Tuning a minibinder against a bacterial universal stress protein

The starting design is a 63-residue minibinder that lays its second strand alongside a strand of its target, a bacterial universal stress protein, and rests its helix near the target's N-terminus. All structures and binding outcomes here are computer predictions, not measurements.

Target sequence: MESWKAKLIIVGVDGSDASVDAASVAASLARSAGARLHIVTVVKPPEGWWGIIESPPTASALGNALEEAQRKVLDLTTSRVDLDGIEYETVEEIGDPGRALAGYCEQHEADLLVIGRHGAGLFDRLTIGSVTHRLLHDAPCPVMVVP

Starting design: MKKKKKIYPFKIYVEDPDGTERIFYLYIPRNPKNETKEEVEEIRKEIIELLDPYKVKKYEEVE

Computed backbone of the complex, before any changes:
């Protein structure tokens, strides 16, 4: 293997101050490396949604609500982070945050994943969440945690 | 078996532009692309160089 080079950096965000701070660090890294940045938010749908999803009118309304919530998180994040000079995009994922982020990084061959201490969204709020522990064991790339 | 690799946690002490001291944690998994300790160390150095806007004060391994 030759030298590692950052071409794609992923940051997980949930709209919290910690995640916005992690996104600022990720943006700084992307700028330094000349890398692309993907700002990814993951929402876990409420329990029981699968029955609702099979009822088209209700499924559409619920899907719209989730998309609106994700858009608000992404809008908040991009409004507070200095993204000048960075090729970036925002990404909406649905599912378990740790699995979705790890899968996204693997699918896109990410070179670095950046997350806040509490992770991107619904992670454990104690020390380092269970999602972070899962990522550390199965991560396809280096993970930076910004407390 | 092949997913049971030792992770090398790494603590990076930095000072952000406003002078606030902070600690970032870097976890580099072992995989086919970085099988040796030397390869992991090289990746660590590259990532630290990207943190230039944050003044890196020191760094150390965390068990």

The binder's Tyr25 and Tyr27 pair through backbone hydrogen bonds with target Val145 and Val143, and its Arg22 forms a salt bridge with target Asp21. Its helix gathers Ile43, Glu46, Ile47 and Leu50 around target Trp4. Each candidate makes substitutions in the running best, initially this design, and is compared with it.

What affinity change is expected from phenylalanine 24 to isoleucine, where the ring lies against target Val25, Met144 and Val146? None to speak of. Isoleucine retains only Met144, suggesting that a smaller hydrophobic side chain suffices. The starting design stays.

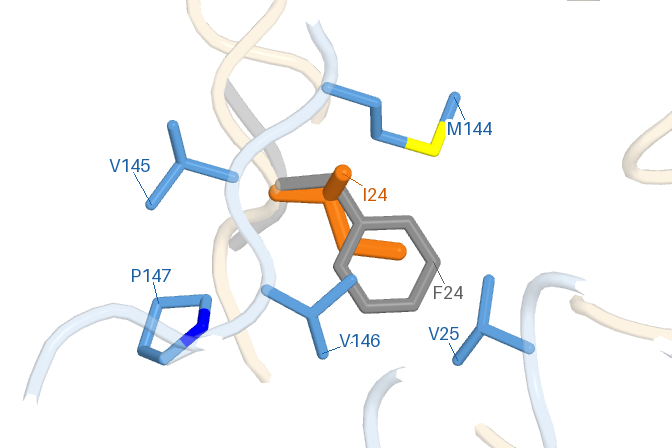
Phenylalanine 24 to isoleucine near target Val25, Met144 and Val146, with the old side chain gray, the new one orange and the target blue. In every panel, a dashed line is a polar contact in that particular model; the text counts only contacts that most of the models share.

Tyr27 touches target Leu136 and Val145, Pro29 touches Cys141, and Ile47 touches Trp4 and Pro142. Do tyrosine 27 to phenylalanine, proline 29 to arginine and isoleucine 47 to valine make predicted binding tighter, looser or the same? Tighter, and all three carry forward. Phe27 keeps the same contacts, Val47 keeps Trp4, and Arg29 hydrogen-bonds to the backbone of target His137 and Ala139. Arginine's long reach to backbone oxygens may explain the gain, though no substitution is isolated.

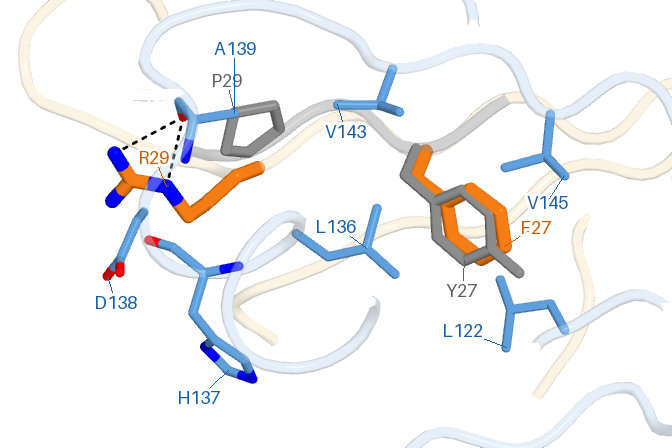
Tyrosine 27 to phenylalanine and proline 29 to arginine near target Leu136, His137, Ala139 and Val145.

What happens to modelled binding with glutamate 46 to glutamine, at a position resting on target Trp4? Very little, so the running best stands. Glutamine rests there too, suggesting that the contact needs no charge.

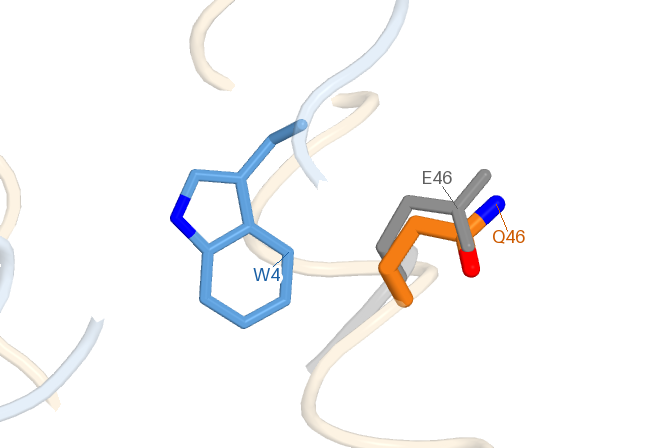
Glutamate 46 to glutamine beside target Trp4.

Do lysine 11 to proline, arginine 29 to isoleucine and leucine 51 to methionine favor or disfavor predicted binding? Lys11 has no lasting target contact, Arg29 bonds to the target backbone, and Leu51 touches target Leu29 and Met144. The combination strongly disfavors it. Ile29 trades hydrogen bonds for packing on target Leu136, and Met51 keeps only Leu29. Proline, lacking a backbone NH, may also disturb the binder's first strand.

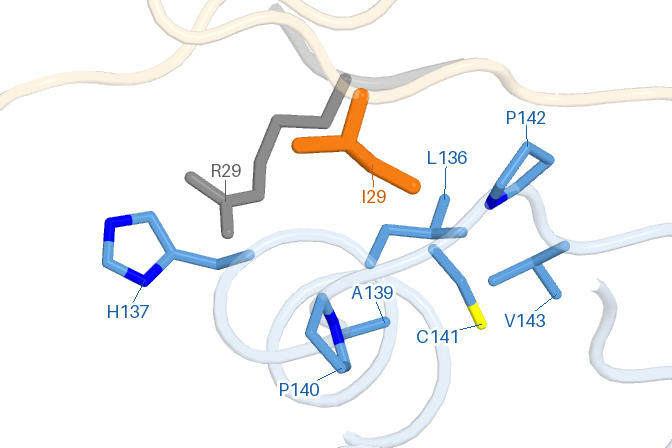
Arginine 29 to isoleucine near target Leu136, His137 and Ala139.

Phe24 now contacts target Val25 and Val146, Tyr25 lies on Pro147, and Glu42 grazes Ser3. Are phenylalanine 24 to asparagine, tyrosine 25 to phenylalanine and glutamate 42 to tyrosine predicted to be enhancing, neutral or detrimental? Detrimental. Phe25 preserves its contacts and Tyr42 reaches target Ser3 and Trp4, but polar Asn24 only skims the hydrophobic patch, and Arg22 loses its salt bridge. Those losses probably outweigh the added packing.

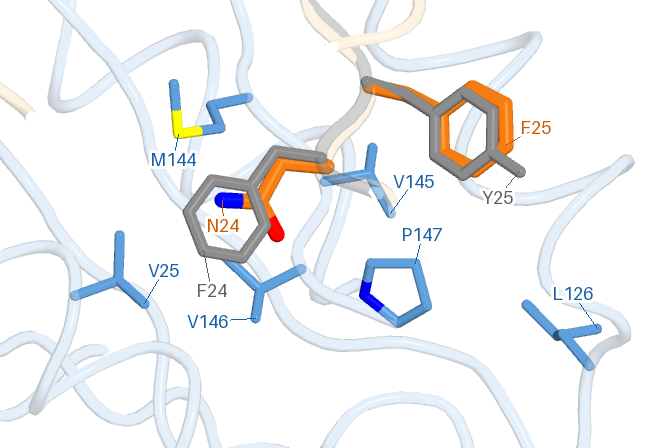
Phenylalanine 24 to asparagine and tyrosine 25 to phenylalanine near target Val25, Val146 and Pro147.

Do leucine 26 to valine, phenylalanine 27 to lysine and glutamate 42 to histidine help or hurt in the model? The old residues meet target Met144, Leu136 with Val145, and marginally Ser3, respectively. The substitutions hurt. Val26 retains Met144 and His42 gains a hydrogen bond to target Trp4's backbone, but Lys27 gives up Val145 while bonding to Leu136's backbone. A charge may sit poorly on this hydrophobic surface.

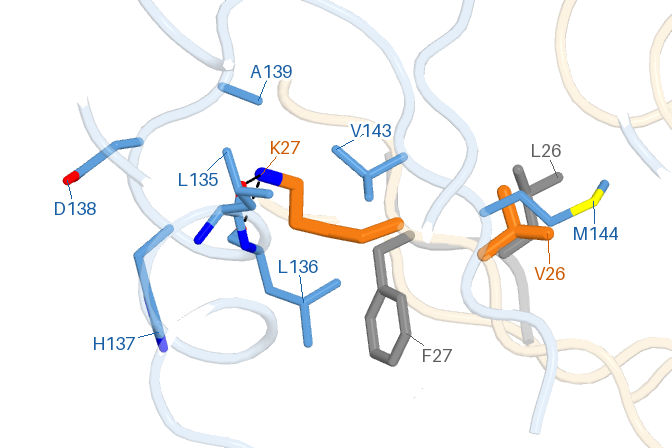
Leucine 26 to valine and phenylalanine 27 to lysine near target Leu136, Val143 and Met144.

Tyr25 covers target Pro147, Glu46 meets Trp4, and Asp52 brushes Ser32. How is affinity expected to change with tyrosine 25 to isoleucine, glutamate 46 to aspartate and aspartate 52 to valine? It decreases. Positions 46 and 52 keep their contacts, while Ile25 maintains strand pairing but leaves Pro147. Aromatic rings stack well on proline, so that loss is a plausible cause.

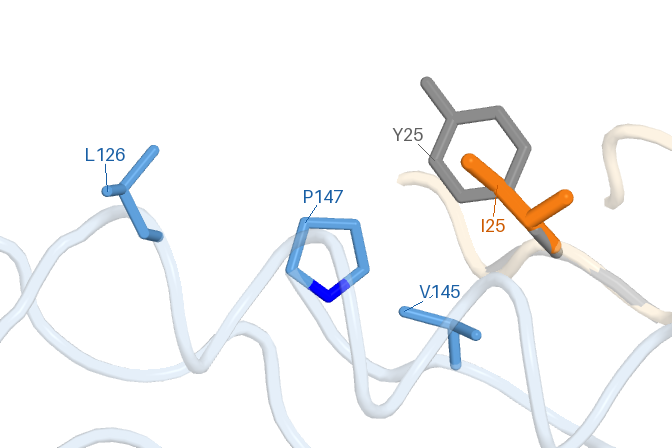
Tyrosine 25 to isoleucine near target Val145 and Pro147.

What is the predicted verdict on tyrosine 25 to tryptophan, leucine 26 to tyrosine and leucine 51 to serine, which replace residues touching target Pro147, Met144, and Leu29 with Met144, respectively? Much looser. The new rings keep their partners, but Ser51 hardly reaches target Leu29, and the binder's Leu50 lets go of target Ser32. Removing hydrophobic bulk may loosen this corner, and the larger rings may crowd the strand.

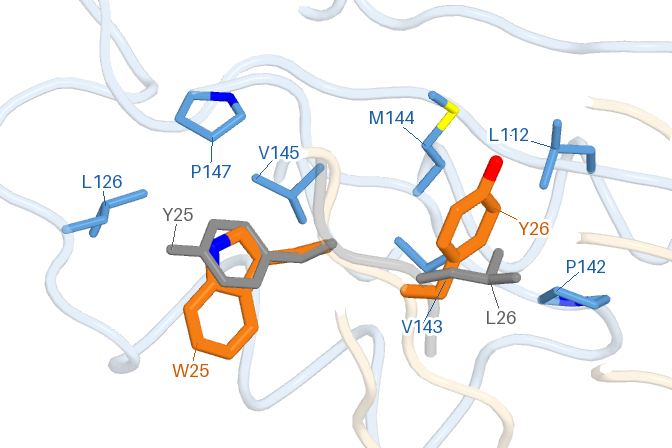
Tyrosine 25 to tryptophan and leucine 26 to tyrosine near target Met144, Val145 and Pro147.

Tyr8 makes no persistent target contact, Phe27 spans target Leu136 and Val145, and Arg29 bonds to His137 and Ala139. What happens to predicted binding with tyrosine 8 to asparagine, phenylalanine 27 to alanine and arginine 29 to proline? It weakens. Ala27 falls short of Val145, and Pro29 returns to target Cys141 without those hydrogen bonds. Either loss could be responsible.

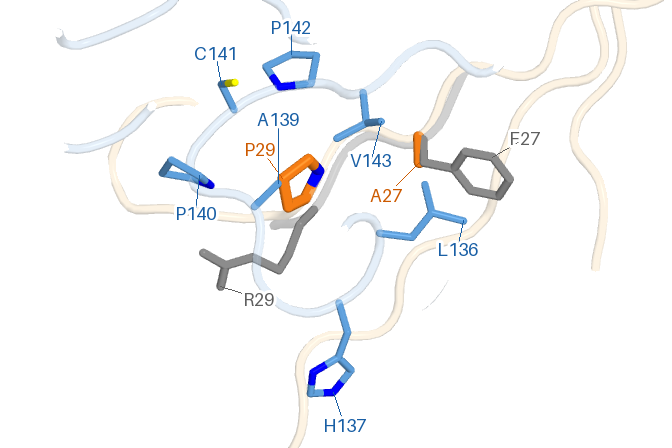
Phenylalanine 27 to alanine and arginine 29 to proline near target Leu136, His137 and Cys141.

Does glutamate 42 to isoleucine, at a position just grazing target Ser3, favor or disfavor modelled binding? It favors binding and joins the running best. Ile42 settles against target Met1 and Ser3, and the binder's Asp52 gains a backbone hydrogen bond to target Ser32. A hydrophobic side chain likely suits the neighboring methionine better than a carboxylate does.

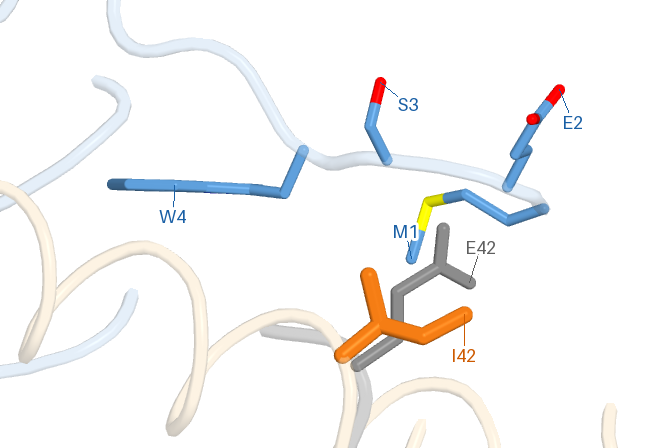
Glutamate 42 to isoleucine near target Met1 and Ser3.

Pro53 makes only glancing contact with target Ser28. How does the prediction classify proline 53 to aspartate? As neutral, so it is set aside. Asp53 hydrogen-bonds to Ser28, but other contacts shift, and an exposed hydrogen bond may offer little over bonding to water.

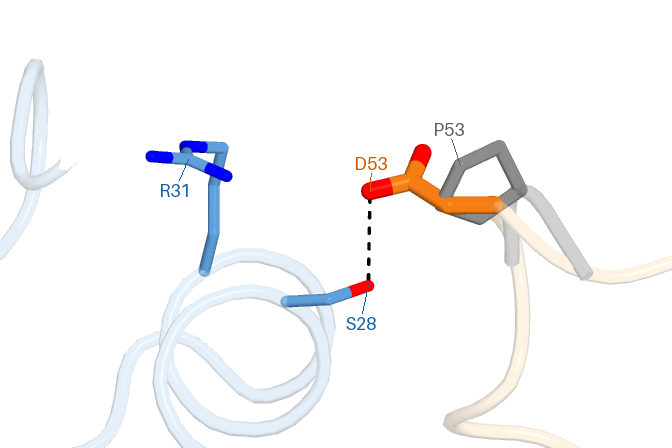
Proline 53 to aspartate near target Ser28 and Arg31.

Phe24 sits on target Val25 and Val146, Ile28 sits on Pro142, and Arg29 now bonds to the backbone of Leu136, His137 and Ala139. Do phenylalanine 24 to alanine, isoleucine 28 to valine and arginine 29 to alanine help or hurt predicted binding? They hurt badly. Val28 keeps Pro142, but both alanines are largely out of reach. The binder's Lys5 picks up bonds to target His137 and Ala139, apparently without making up the loss.

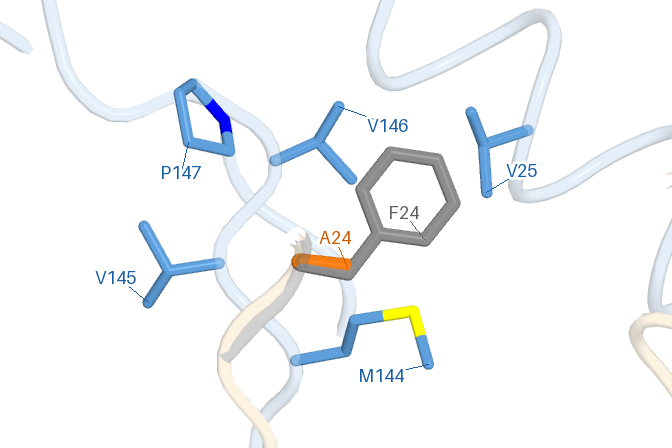
Phenylalanine 24 to alanine near target Val25, Met144 and Val146.

What affinity change is expected from arginine 22 to histidine, tyrosine 25 to valine and glutamate 46 to isoleucine, whose old side chains engage target Asp21, Pro147 and Trp4, respectively? A decrease. Ile46 still meets Trp4, but His22 forfeits the salt bridge and Val25 misses Pro147. Both losses could contribute.

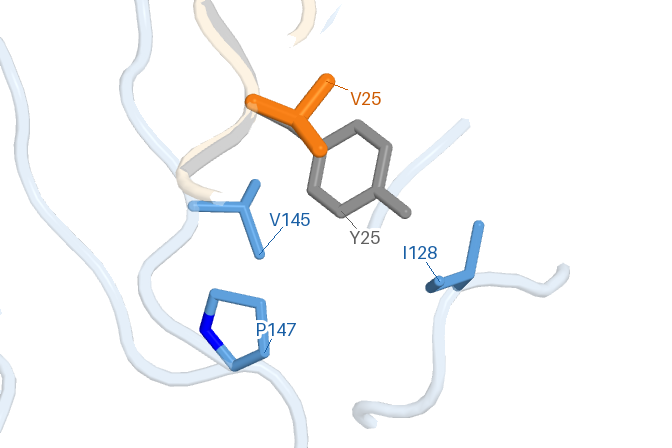
Tyrosine 25 to valine near target Val145 and Pro147.

Leu26 touches target Met144, Arg29 holds the target backbone, and Leu50 nestles among target Trp4, Ser32 and Ala33. Is modelled binding tighter, looser or unchanged with leucine 26 to methionine, arginine 29 to leucine and leucine 50 to phenylalanine? Far looser. Met26 adds target Leu112, and Phe50 extends to Ala6, Ile9, Leu29 and Leu112 but drops its bond to Ser32. The binder's Leu29 cannot supply arginine's hydrogen bonds, and the broader packing apparently fails to compensate.

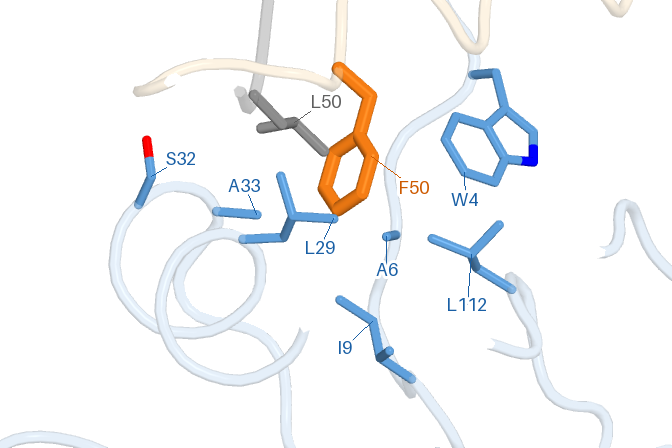
Leucine 50 to phenylalanine among target Trp4, Ile9, Leu29, Ser32 and Leu112.

What happens to predicted binding with glutamate 39 to aspartate, where the glutamate leans on target Met1? It is roughly unchanged, and the running best stays. Asp39 adds a hydrogen bond to Met1's backbone, perhaps offset by Arg29 losing its bond to target Leu136.

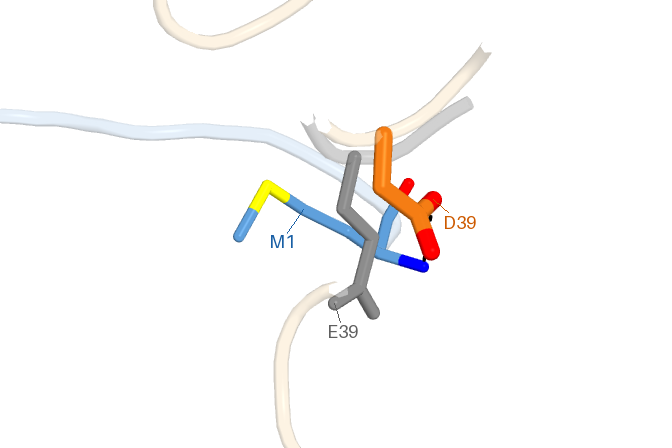
Glutamate 39 to aspartate beside target Met1.

Lys58, on the binder's third strand, has no stable target contact. Does lysine 58 to arginine favor or disfavor computed binding? Neither, and it is not kept. Arginine preserves the charge and likewise stays clear of the target.

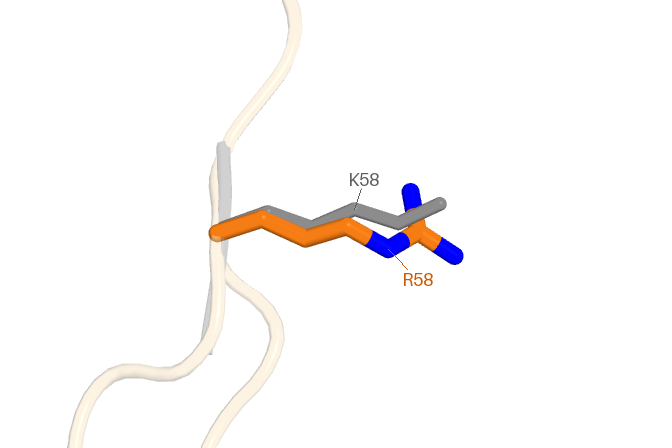
Lysine 58 to arginine, with no target residue close enough to show.

Glu39 touches target Met1, Asp52's backbone bonds to target Ser28 and Ser32, and Pro53 skims Ser28. Are glutamate 39 to aspartate, aspartate 52 to threonine and proline 53 to aspartate predicted to be enhancing, neutral or detrimental? Enhancing, and all three carry forward. The new residues hydrogen-bond to target Met1, Ser32 and Ser28, respectively. Each aspartate was neutral alone, so the gain may come from threonine or from the combination.

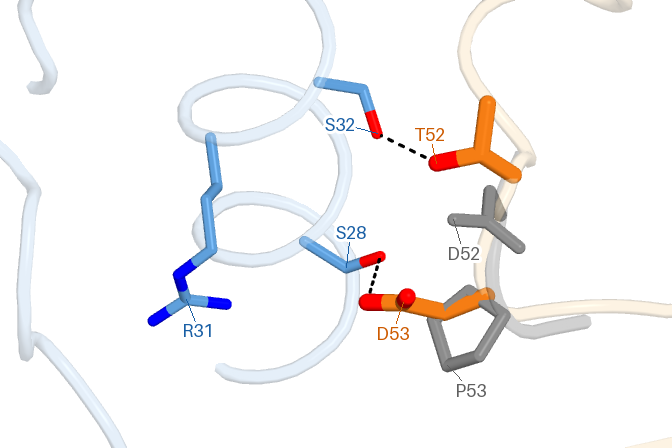
Aspartate 52 to threonine and proline 53 to aspartate near target Ser28 and Ser32.

Do leucine 26 to glutamine, aspartate 39 to asparagine and glutamate 46 to arginine help or hurt in the model, given that the old residues contact target Met144, Met1 and Trp4, respectively? They hurt severely. Arg46 keeps Trp4, and Gln26 keeps Met144 while bonding to target Val143's backbone, but Asn39 disengages and the binder's Ile28 leaves target Pro142. A polar group in the hydrophobic center and a looser hold on the N-terminus may both matter.

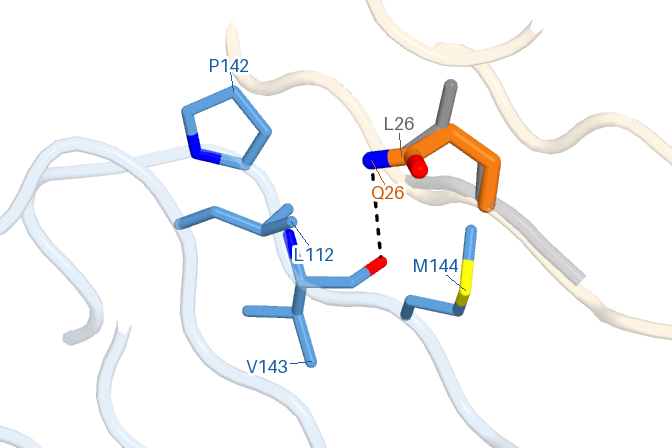
Leucine 26 to glutamine near target Pro142, Val143 and Met144.

Asn31 brushes target Pro140, Ile43 contacts Met1, Trp4 and Pro142, and Lys55 has no lasting partner. What affinity change is expected from asparagine 31 to threonine, isoleucine 43 to valine and lysine 55 to glutamate? Essentially none, so the running best stands. The contacts persist, suggesting that valine is large enough at 43.

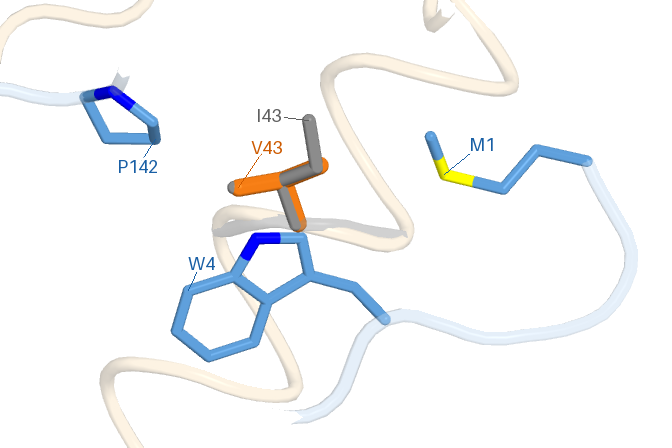
Isoleucine 43 to valine near target Met1, Trp4 and Pro142.

The overall best carries Phe27, Arg29, Asp39, Ile42, Val47, Thr52 and Asp53. It is predicted to bind far better than the starting design, with a confidently modelled interface.

Final design: MKKKKKIYPFKIYVEDPDGTERIFYLFIRRNPKNETKEDVEIIRKEVIELLTDYKVKKYEEVE

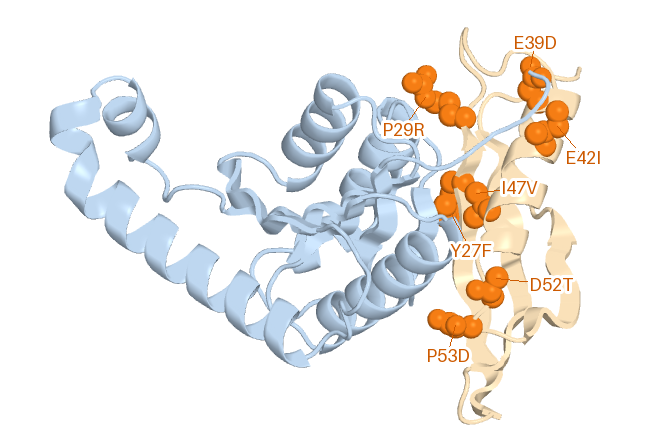
The final complex, with the target pale blue, the binder pale orange and side chains that differ from the start as orange spheres.

The predictions favor a binder strand paired with target Val143 and Val145 and lined with hydrophobic side chains: phenylalanine or isoleucine at 24, tyrosine at 25 over target Pro147, leucine at 26 on Met144, and phenylalanine at 27 across Leu136 and Val145. Arginines flank this stretch, with 22 meeting target Asp21 and 29 reaching the backbone around Ala139.

On and just beyond the helix, they favor aliphatic residues at 42, 43, 47, 50 and 51 against target Met1, Trp4 and Leu29. Short hydrogen-bonding residues at 39, 52 and 53, taken together, suit the target's N-terminus, Ser32 and Ser28.

They argue against replacing Arg29 with a nonpolar residue, removing the ring at 25, or putting polar or very small side chains at 24, 26, 27 or 51. These warnings come from combined substitutions, so individual blame remains uncertain, and an added contact alone does not guarantee better predicted binding.